Interviewer: What surface does this minibinder cover on its target, the bacterial "regulatory components of sensory transduction system" protein?

The target sequence is: MSGTDIPESARLTAVADVFDALTMTRPYKPAWSIDDAVRTIVAESGSHFEPRLVELFMDIMPTIRQIKQECDQRENDERNTRQLELRRPSA

The 65-residue starting binder is: SFFFRFLSRRQLRFLLKIHKAFLEAFPEDVKENGSDSEADREIIRELEDMIMEIEIALAEEEENQ

This is the structural model for those sequences.
């Protein structure tokens, strides 16, 4: 009957998923800056997010920024490749 | 695996890297020998479980291509 009965996807993924969702570019909603997303996550420590998980999130923030940059670059590269394939002339 | 069925390949790759980064934040001796903190031991176990589930989900996405 303790906090250890909480599903992993509800606790651990919540911080990462919110960060990804806030910083993701969307067609009708501009992405938040990483700093704004971080402020939101910190502000909800102890409510939506377990404080220990927020502490870990903040401890590794430089790595998280790098991961975000790498994922955004990969998505841009994949988008550019698909655009070239879609524009391929008909034979 | 069930939860991750609703996520895109991009989201799964991002979550995988983030969970691995969380796990790497713990010292190697803590990961190998265990932590004195019960909360940290639970977090490490959950990270390892989540990483495994995400890797399975990514492998299933590739097979369904």
């Amino acid at each position: 009957m303790s906090g250890t009965d909480i599903p992993e996807s509800a606790r651990l993924t919540a911080v990462a998923d919110v960060f990804d969702a806030l910083t993701m570019t969307r067609p009708y909603k501009p992405a938040w800056s990483i700093d704004d997303a971080v402020r939101t996550i910190v502000a909800e420590s102890g409510s939506h997010f377990e404080p220990r998980l927020v502490e870990l999130f903040m401890d590794i923030m430089p790595t998280i920024r790098q991961i975000k940059q790498e994922c955004d670059q990969r998505e841009n590269d994949e988008r550019n490749t698909r655009q070239l394939e879609l524009r391929r002339p008909s034979a | 695996s069930f939860f991750f069925r609703f996520l895109s390949r991009r989201q799964l790759r991002f979550l995988l890297k983030i969970h691995k980064a969380f796990l790497e934040a713990f010292p190697e001796d803590v990961k190998e020998n265990g932590s004195d903190s019960e909360a940290d031991r639970e977090i490490i176990r959950e990270l390892e479980d989540m990483i495994m589930e995400i890797e399975i989900a990514l492998a299933e996405e590739e097979e369904n291509q």

Designer: It covers a mostly helical face, a hydrophobic patch bordered by charged side chains. Binder helix 2 lies across it, setting F14, I18 and F22 against the nonpolar residues, while helix 4 meets the stretch around target L12 and the edge near target R52. Every structure and binding effect here is computed, not measured.

Interviewer: Take the start as our reference, to be replaced whenever a design beats it. Binder K31, in helix 3, has no lasting contact with the target. Does K31R strengthen, weaken or preserve binding?

Designer: Preserves it, by this estimate. Arginine makes no lasting contact either and keeps the positive charge, so the target probably sees little difference. The reference keeps K31.

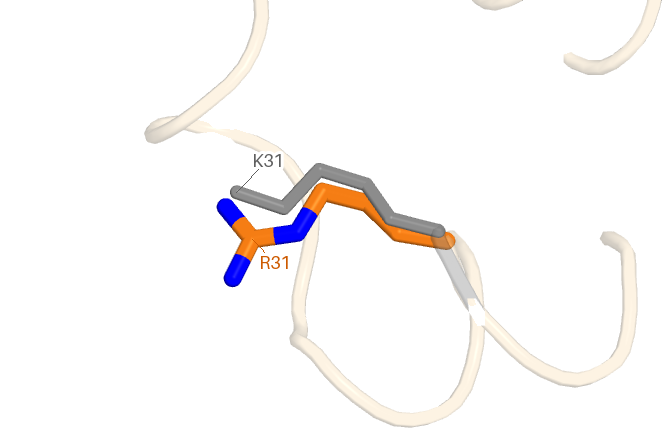
K31R is shown with the old side chain gray and the new one orange; target residues, blue in close-ups, are too distant to appear here. Throughout, dashed lines are the polar contacts of just the one model drawn; only those that persist from model to model count as bonds in the text.

Interviewer: In helix 2, Q11 grazes target D20, and I18 rests on target A16, I64 and I67. Characterise the effect of Q11K/I18V.

Designer: Favourable: predicted binding improves, and this design becomes the reference. K11 forms salt bridges with target D17 and D20, while the smaller V18 keeps target I64 and I67 but leaves A16. Binder F3 also gains target D5 and I6. Pairing lysine with two acids is a plausible reason, though the substitutions are not separated.

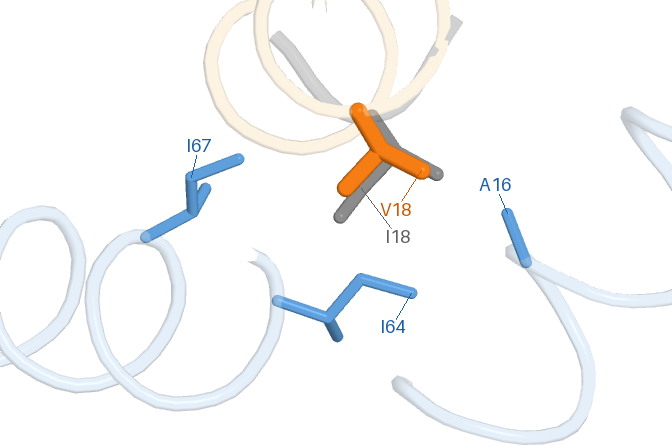
I18V is shown with target A16, I64 and I67.

Interviewer: The binder's loop residue F26 leans on target L56. If I introduce F26K, does binding go down?

Designer: Yes, it is predicted to drop. The lysine gives up that contact and sits near target R52. Trading hydrophobic contact for repulsion between positive charges probably accounts for it, and F26 stays.

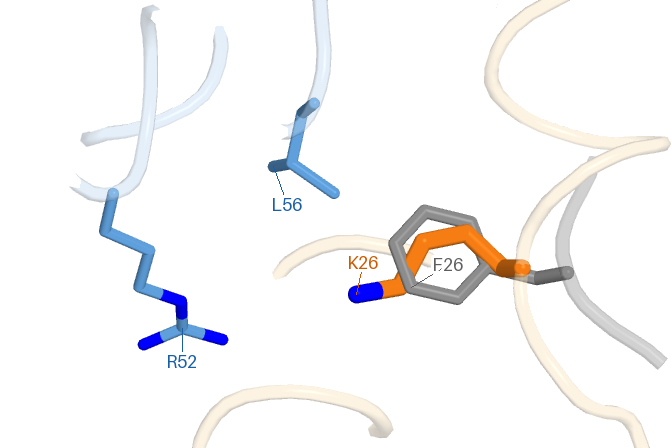
F26K is shown with target R52 and L56.

Interviewer: Binder A21 only just reaches target I60, T63 and I67. What is your best estimate for A21V?

Designer: It weakens binding, by this estimate. Valine does settle against target I60 and T63, and binder F14 gains contacts, but binder I43 loses target L56. The contacts give no clear explanation; valine's lower preference for helices may contribute. A21 stays.

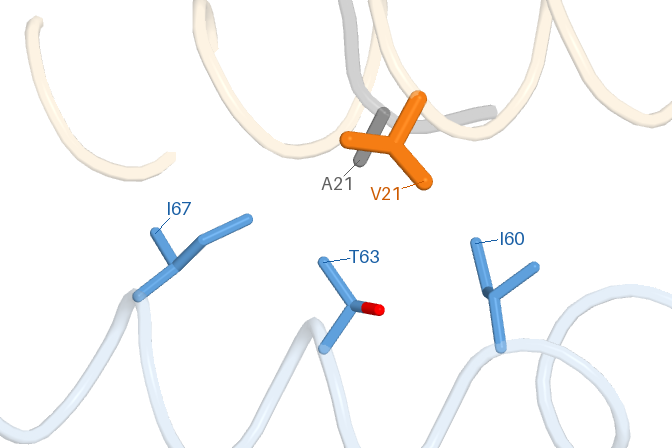
A21V is shown with target I60, T63 and I67.

Interviewer: Binder R13 lies against the like-charged target R74 and pairs with E78. Binder F22 nestles among target L12, L56, F57 and I60. How would you characterise R13Q/F22R?

Designer: Very unfavourable: predicted binding suffers greatly, and the reference stands. The binder cannot be placed reliably, so there are no new contacts to describe. I suspect the cost of putting a charge into a hydrophobic pocket, although losing the R13 salt bridge could matter too.

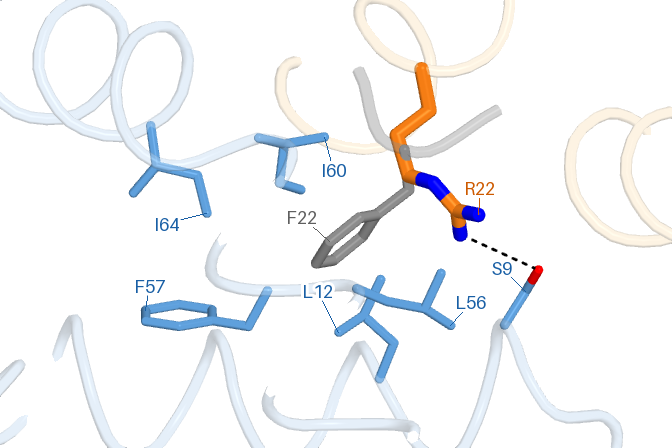
F22R is shown with target S9, L12, L56, F57, I60 and I64.

Interviewer: Consider that same R13 along with D40, in helix 4, which forms a salt bridge with target R52. Does binding go down with R13E/D40Y?

Designer: Yes, in the prediction it drops, so neither is kept. E13 now pairs with target R74, but the bridge to E78 is gone, and Y40 finds no stable partner. One new ion pair may not repay two lost ones, especially as binder F3 and I43 also lose contacts.

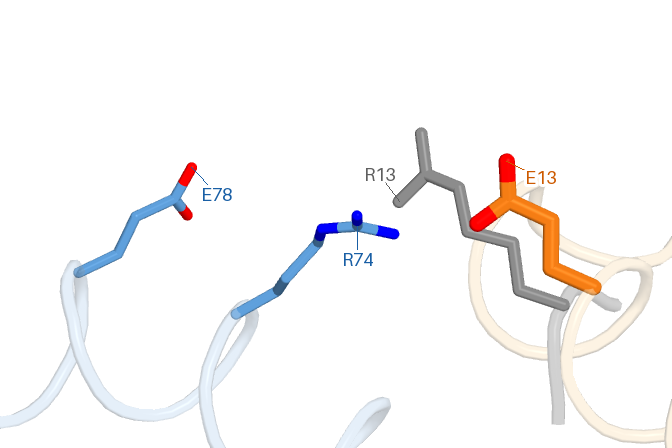
R13E is shown with target R74 and E78.

Interviewer: Binder H19 touches target T13 and hydrogen-bonds to it. Would H19N strengthen, weaken or preserve binding?

Designer: Strengthen it, by this estimate, and N19 joins the reference. Asparagine keeps both interactions, while binder F14 gains target A16 and binder L15 gains target T13 and D17. A few contacts from binder F3 and E46 disappear. The smaller side chain may let helix 2 seat more closely without sacrificing the hydrogen bond.

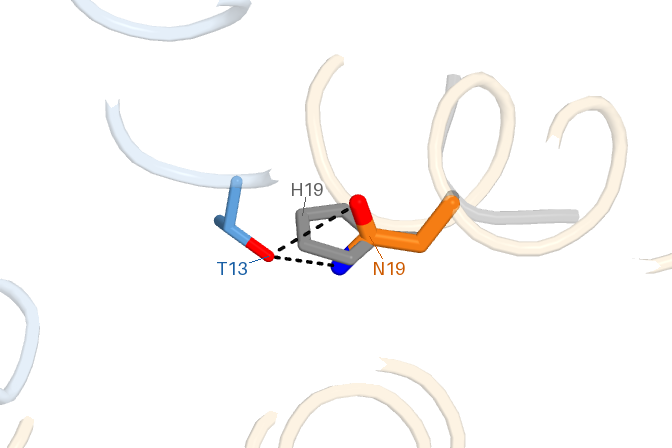
H19N is shown with target T13.

Interviewer: Binder D40 still pairs with target R52, and binder L47 rests on target L12. Characterise D40S/L47E.

Designer: Strongly unfavourable: modelled binding suffers badly, and both are discarded. S40 has no regular partner, E47 lies against target S9, and the binder shifts position. Removing a salt bridge while replacing a hydrophobic contact with a charge probably unsettles helix 4.

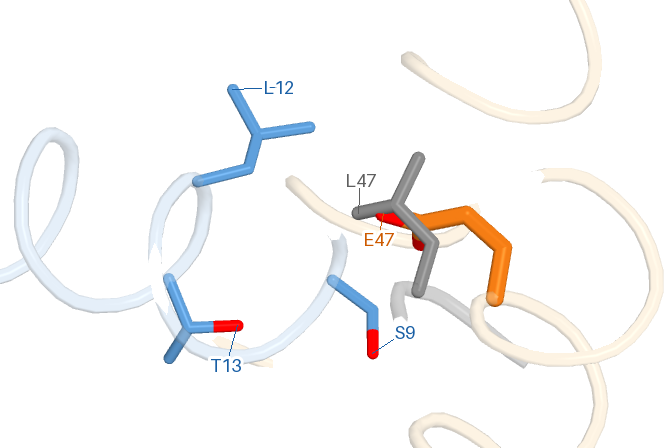
L47E is shown with target S9, L12 and T13.

Interviewer: Binder K11 bridges target D17 and D20, while binder M50 covers target P7, A10 and T13. If I introduce K11Y/M50W, does binding go down?

Designer: Yes, it is predicted to drop sharply. Y11 touches target D20 but forms neither salt bridge, and W50 lies on target S9 and T13. Lost charge pairing is a likely cost, and a rigid ring may fit less well than flexible methionine. The reference is unchanged.

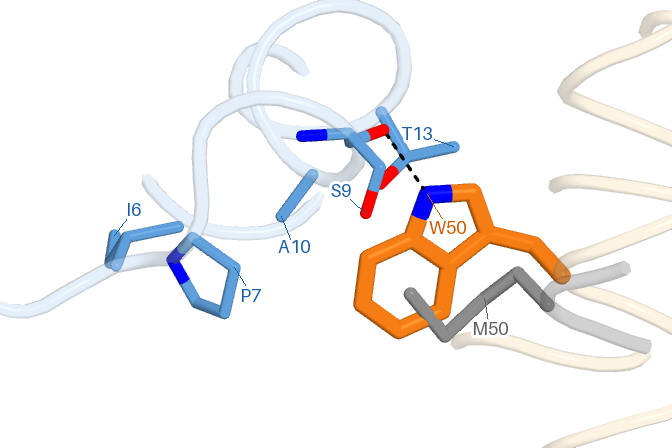
M50W is shown with target I6, P7, S9, A10 and T13.

Interviewer: In helix 4, I43 sits against target L53 and L56, and E61 makes no sustained contact. What is your estimate for I43L/E61A?

Designer: It strengthens binding, by this estimate, and both carry forward. The binder shifts, with L43 now against target E8, S9 and L12. Binder E46 gains hydrogen bonds to the backbone of target E8 and S9 and to the S9 side chain, though binder K11 and L15 lose some packing. A61 remains out of contact, so leucine's different branching seems the likelier cause, but no design isolates it.

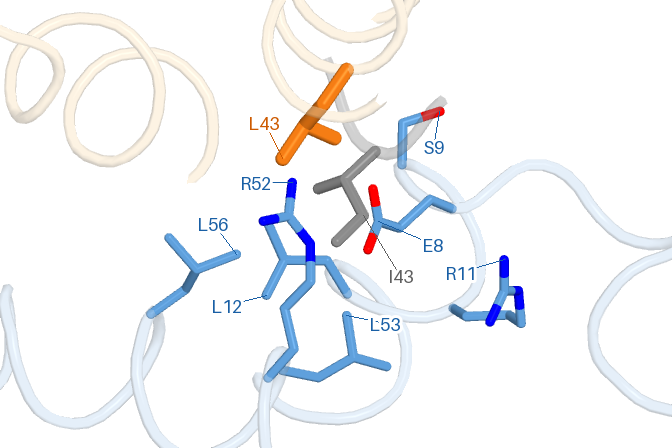
I43L is shown with target E8, S9, R11, L12, R52, L53 and L56.

Interviewer: Binder F14 is surrounded by target A16, F19, D20, I67, K68 and C71, and binder A25 brushes target I60. Characterise F14I/A25D.

Designer: Unfavourable: computed binding suffers, so the reference holds. I14 retains only target C71. D25 touches target I60 but brings its negative charge near target D59. An underfilled pocket and charge repulsion could each contribute.

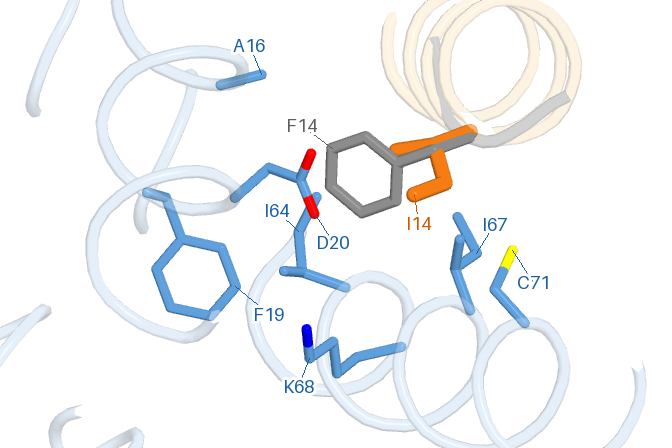
F14I is shown with target A16, F19, D20, I64, I67, K68 and C71.

Interviewer: With F14 in that pocket and binder L47 now just skimming target S9, does F14W/L47Q lower binding?

Designer: Yes, predicted binding drops steeply, and neither is retained. W14 keeps most of the pocket contacts, loses target C71 and hydrogen-bonds to the backbone of target A16. Q47 lightly touches target S9 and L12. These contacts do not explain so large a loss.

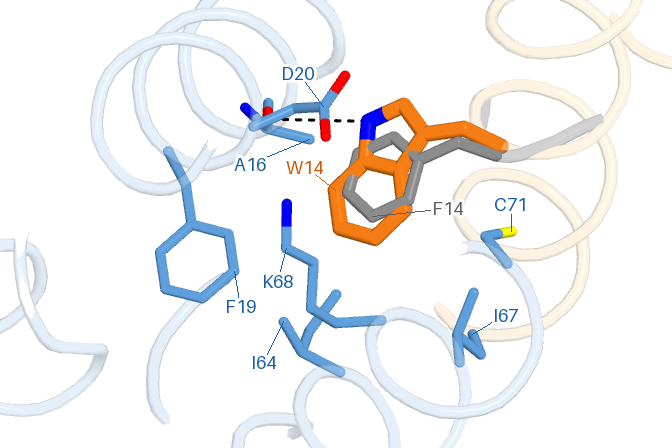
F14W is shown with target A16, F19, D20, I64, I67, K68 and C71.

Interviewer: Binder I54, in helix 4, has no persistent target contact. Does I54L strengthen, weaken or preserve binding?

Designer: Preserves it, by this estimate. Leucine also stays clear of the target, and a similar hydrophobic residue there presumably changes little. The reference keeps I54.

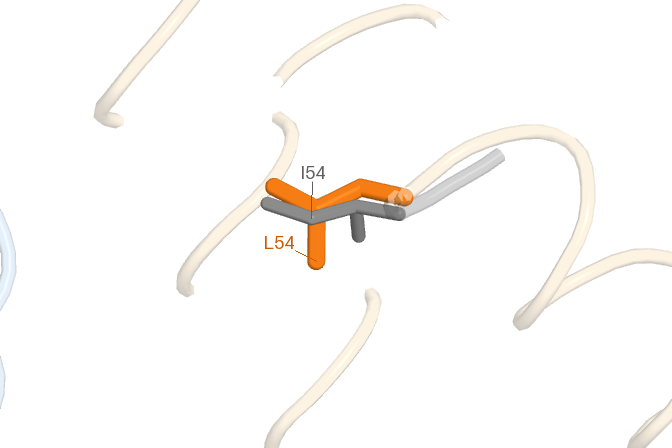
I54L is shown with no target residue near enough to draw.

Interviewer: Binder L43 lies on target E8, S9 and L12, with binder L47 at the fringe of S9. Characterise L43A/L47F.

Designer: Very unfavourable: binding is expected to suffer greatly, so both leucines stay. A43 scarcely reaches target E8, while F47 meets target S9 and L12. The salt bridge from binder D40 to target R52 also goes. The added ring apparently cannot replace the lost leucine, and may itself disturb the fit.

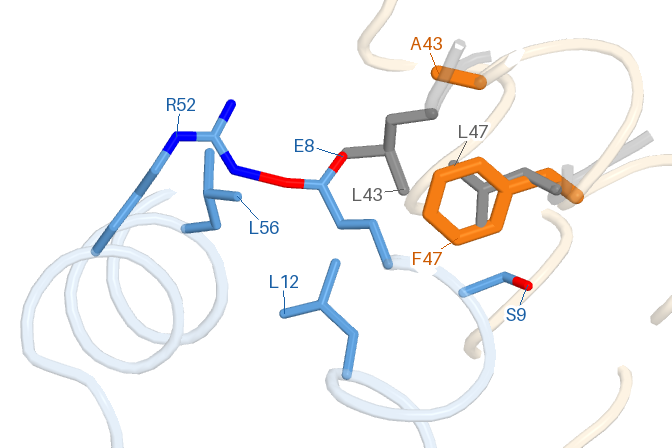
L43A/L47F is shown with target E8, S9, L12, R52 and L56.

Interviewer: Binder V18 contacts target I64 and I67, and L43 has those same partners around target S9. If I introduce V18L/L43E, does binding go down?

Designer: Yes, by a large predicted margin, and the reference stands. L18 adds target A16, but E43 abandons the leucine's contacts and only grazes target R11 and L53. Binder R10 also loses its salt bridge to target D72. Glutamate probably suits this packing site poorly, though extra bulk at 18 may share the blame.

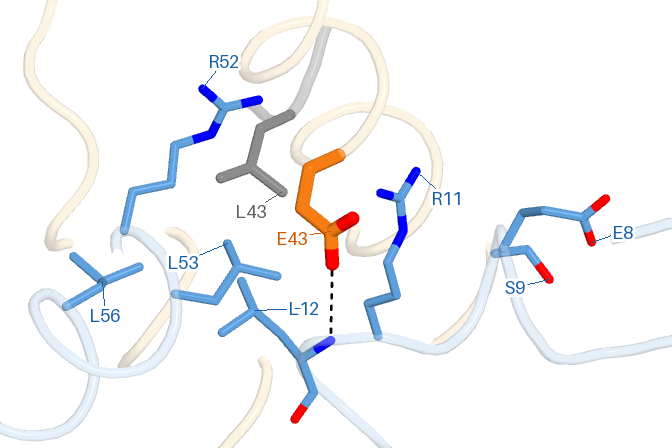
L43E is shown with target E8, S9, R11, L12, R52, L53 and L56.

Interviewer: Binder A25 is in slight contact with target I60, and binder M50 now spans target S9, A10 and T13. What is your estimate for A25V/M50E?

Designer: It weakens binding, by this estimate, and is set aside. V25 reaches target L56. E50 keeps methionine's partners and adds a hydrogen bond to the backbone of target A10. However, binder L43 leaves target E8 and S9, and binder E46 loses its bond to the E8 backbone. That rearrangement, or partly burying a charge, may outweigh the gains.

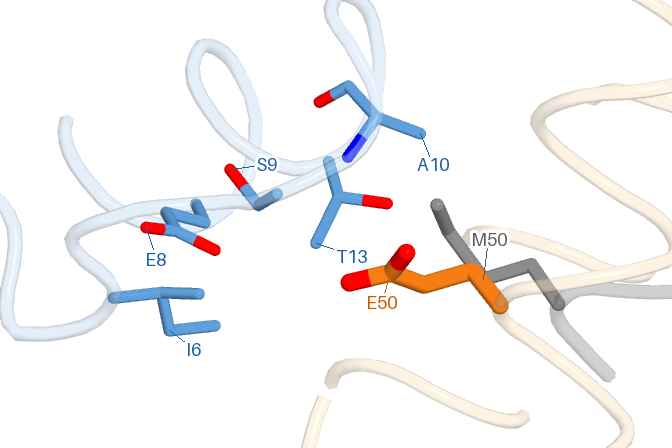
M50E is shown with target I6, E8, S9, A10 and T13.

Interviewer: Binder E48, in helix 4, has no regular partner on the target. Characterise E48K.

Designer: Neutral: predicted binding is essentially unaltered. Lysine finds no partner either, which is probably why reversing the charge is tolerated. E48 stays.

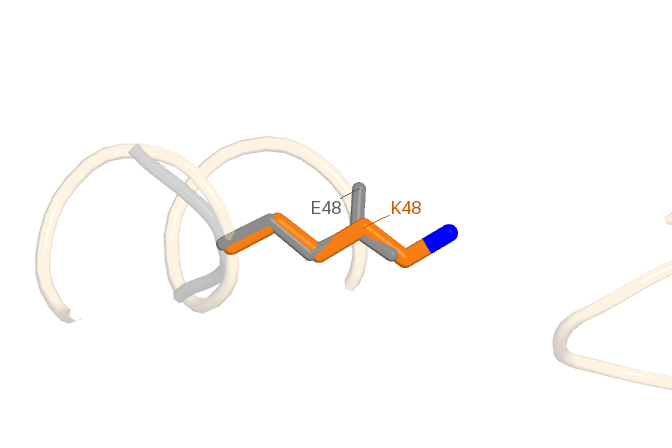
E48K is shown with no target residue within drawing range.

Interviewer: Binder R13 lies against target R74, and binder L43 against target E8, S9 and L12. Does binding go down with R13I/L43A?

Designer: Yes, it drops heavily in the prediction, and neither is adopted. I13 removes a close pairing of positive charges but hardly reaches target C71 and R74, while A43 keeps only target E8. Both designs containing L43A fare much worse, suggesting that lost bulk matters, although each carries another substitution.

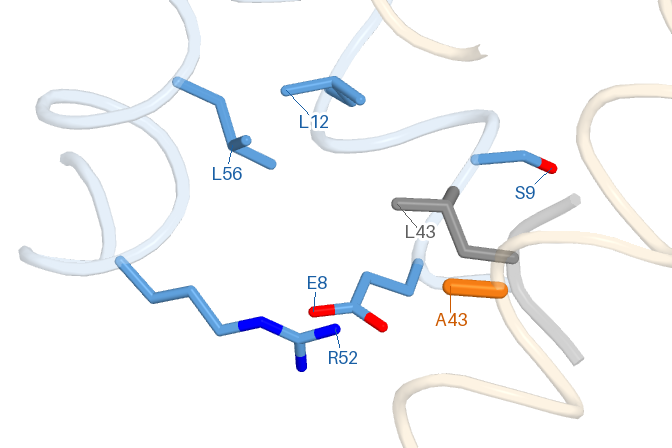
L43A is shown with target E8, S9, L12, R52 and L56.

Interviewer: Which design comes out best overall?

Designer: The one carrying Q11K/I18V/H19N/I43L/E61A. It is predicted to bind far better than the start, and its interface is modelled with confidence.

Its sequence is: SFFFRFLSRRKLRFLLKVNKAFLEAFPEDVKENGSDSEADRELIRELEDMIMEIEIALAEAEENQ

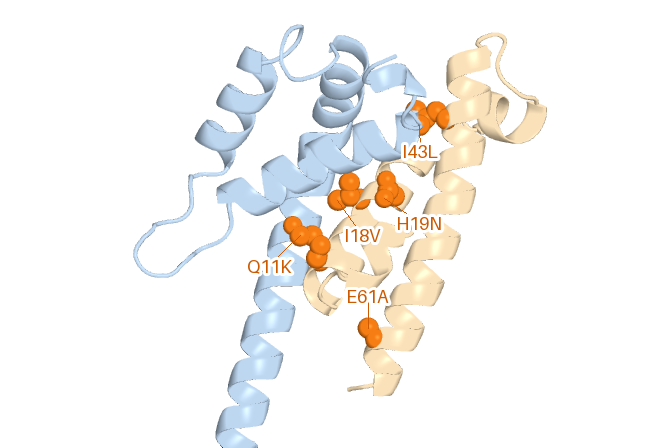
The whole final complex is shown with the target pale blue, the binder pale orange and the side chains that differ from the start as orange spheres.

Interviewer: What does this target want from a binder?

Designer: On helix 2, the predictions favour a hydrophobic centre: phenylalanine at 14 in the pocket by target F19 and C71, valine at 18 on target I64 and I67, and phenylalanine at 22 among target L12, L56, F57 and I60. Around it, they favour positive residues facing acids, with binder R10, K11 and K17 meeting target D17, D20, E70 and D72. A compact hydrogen-bonding asparagine at 19, facing target T13, is the only gain traced to a single substitution.

On helix 4, they favour aspartate at 40 for target R52, leucine at 43, glutamate at 46 to bond with target E8 and S9, and nonpolar L47 and M50.

They disfavour valine at 21 and lysine at 26. With less certainty, because the substitutions come in pairs, they also argue against resizing F14, shrinking L43, removing the salt bridges at 11 or 40, and putting charge at 22, 25, 43, 47 or 50.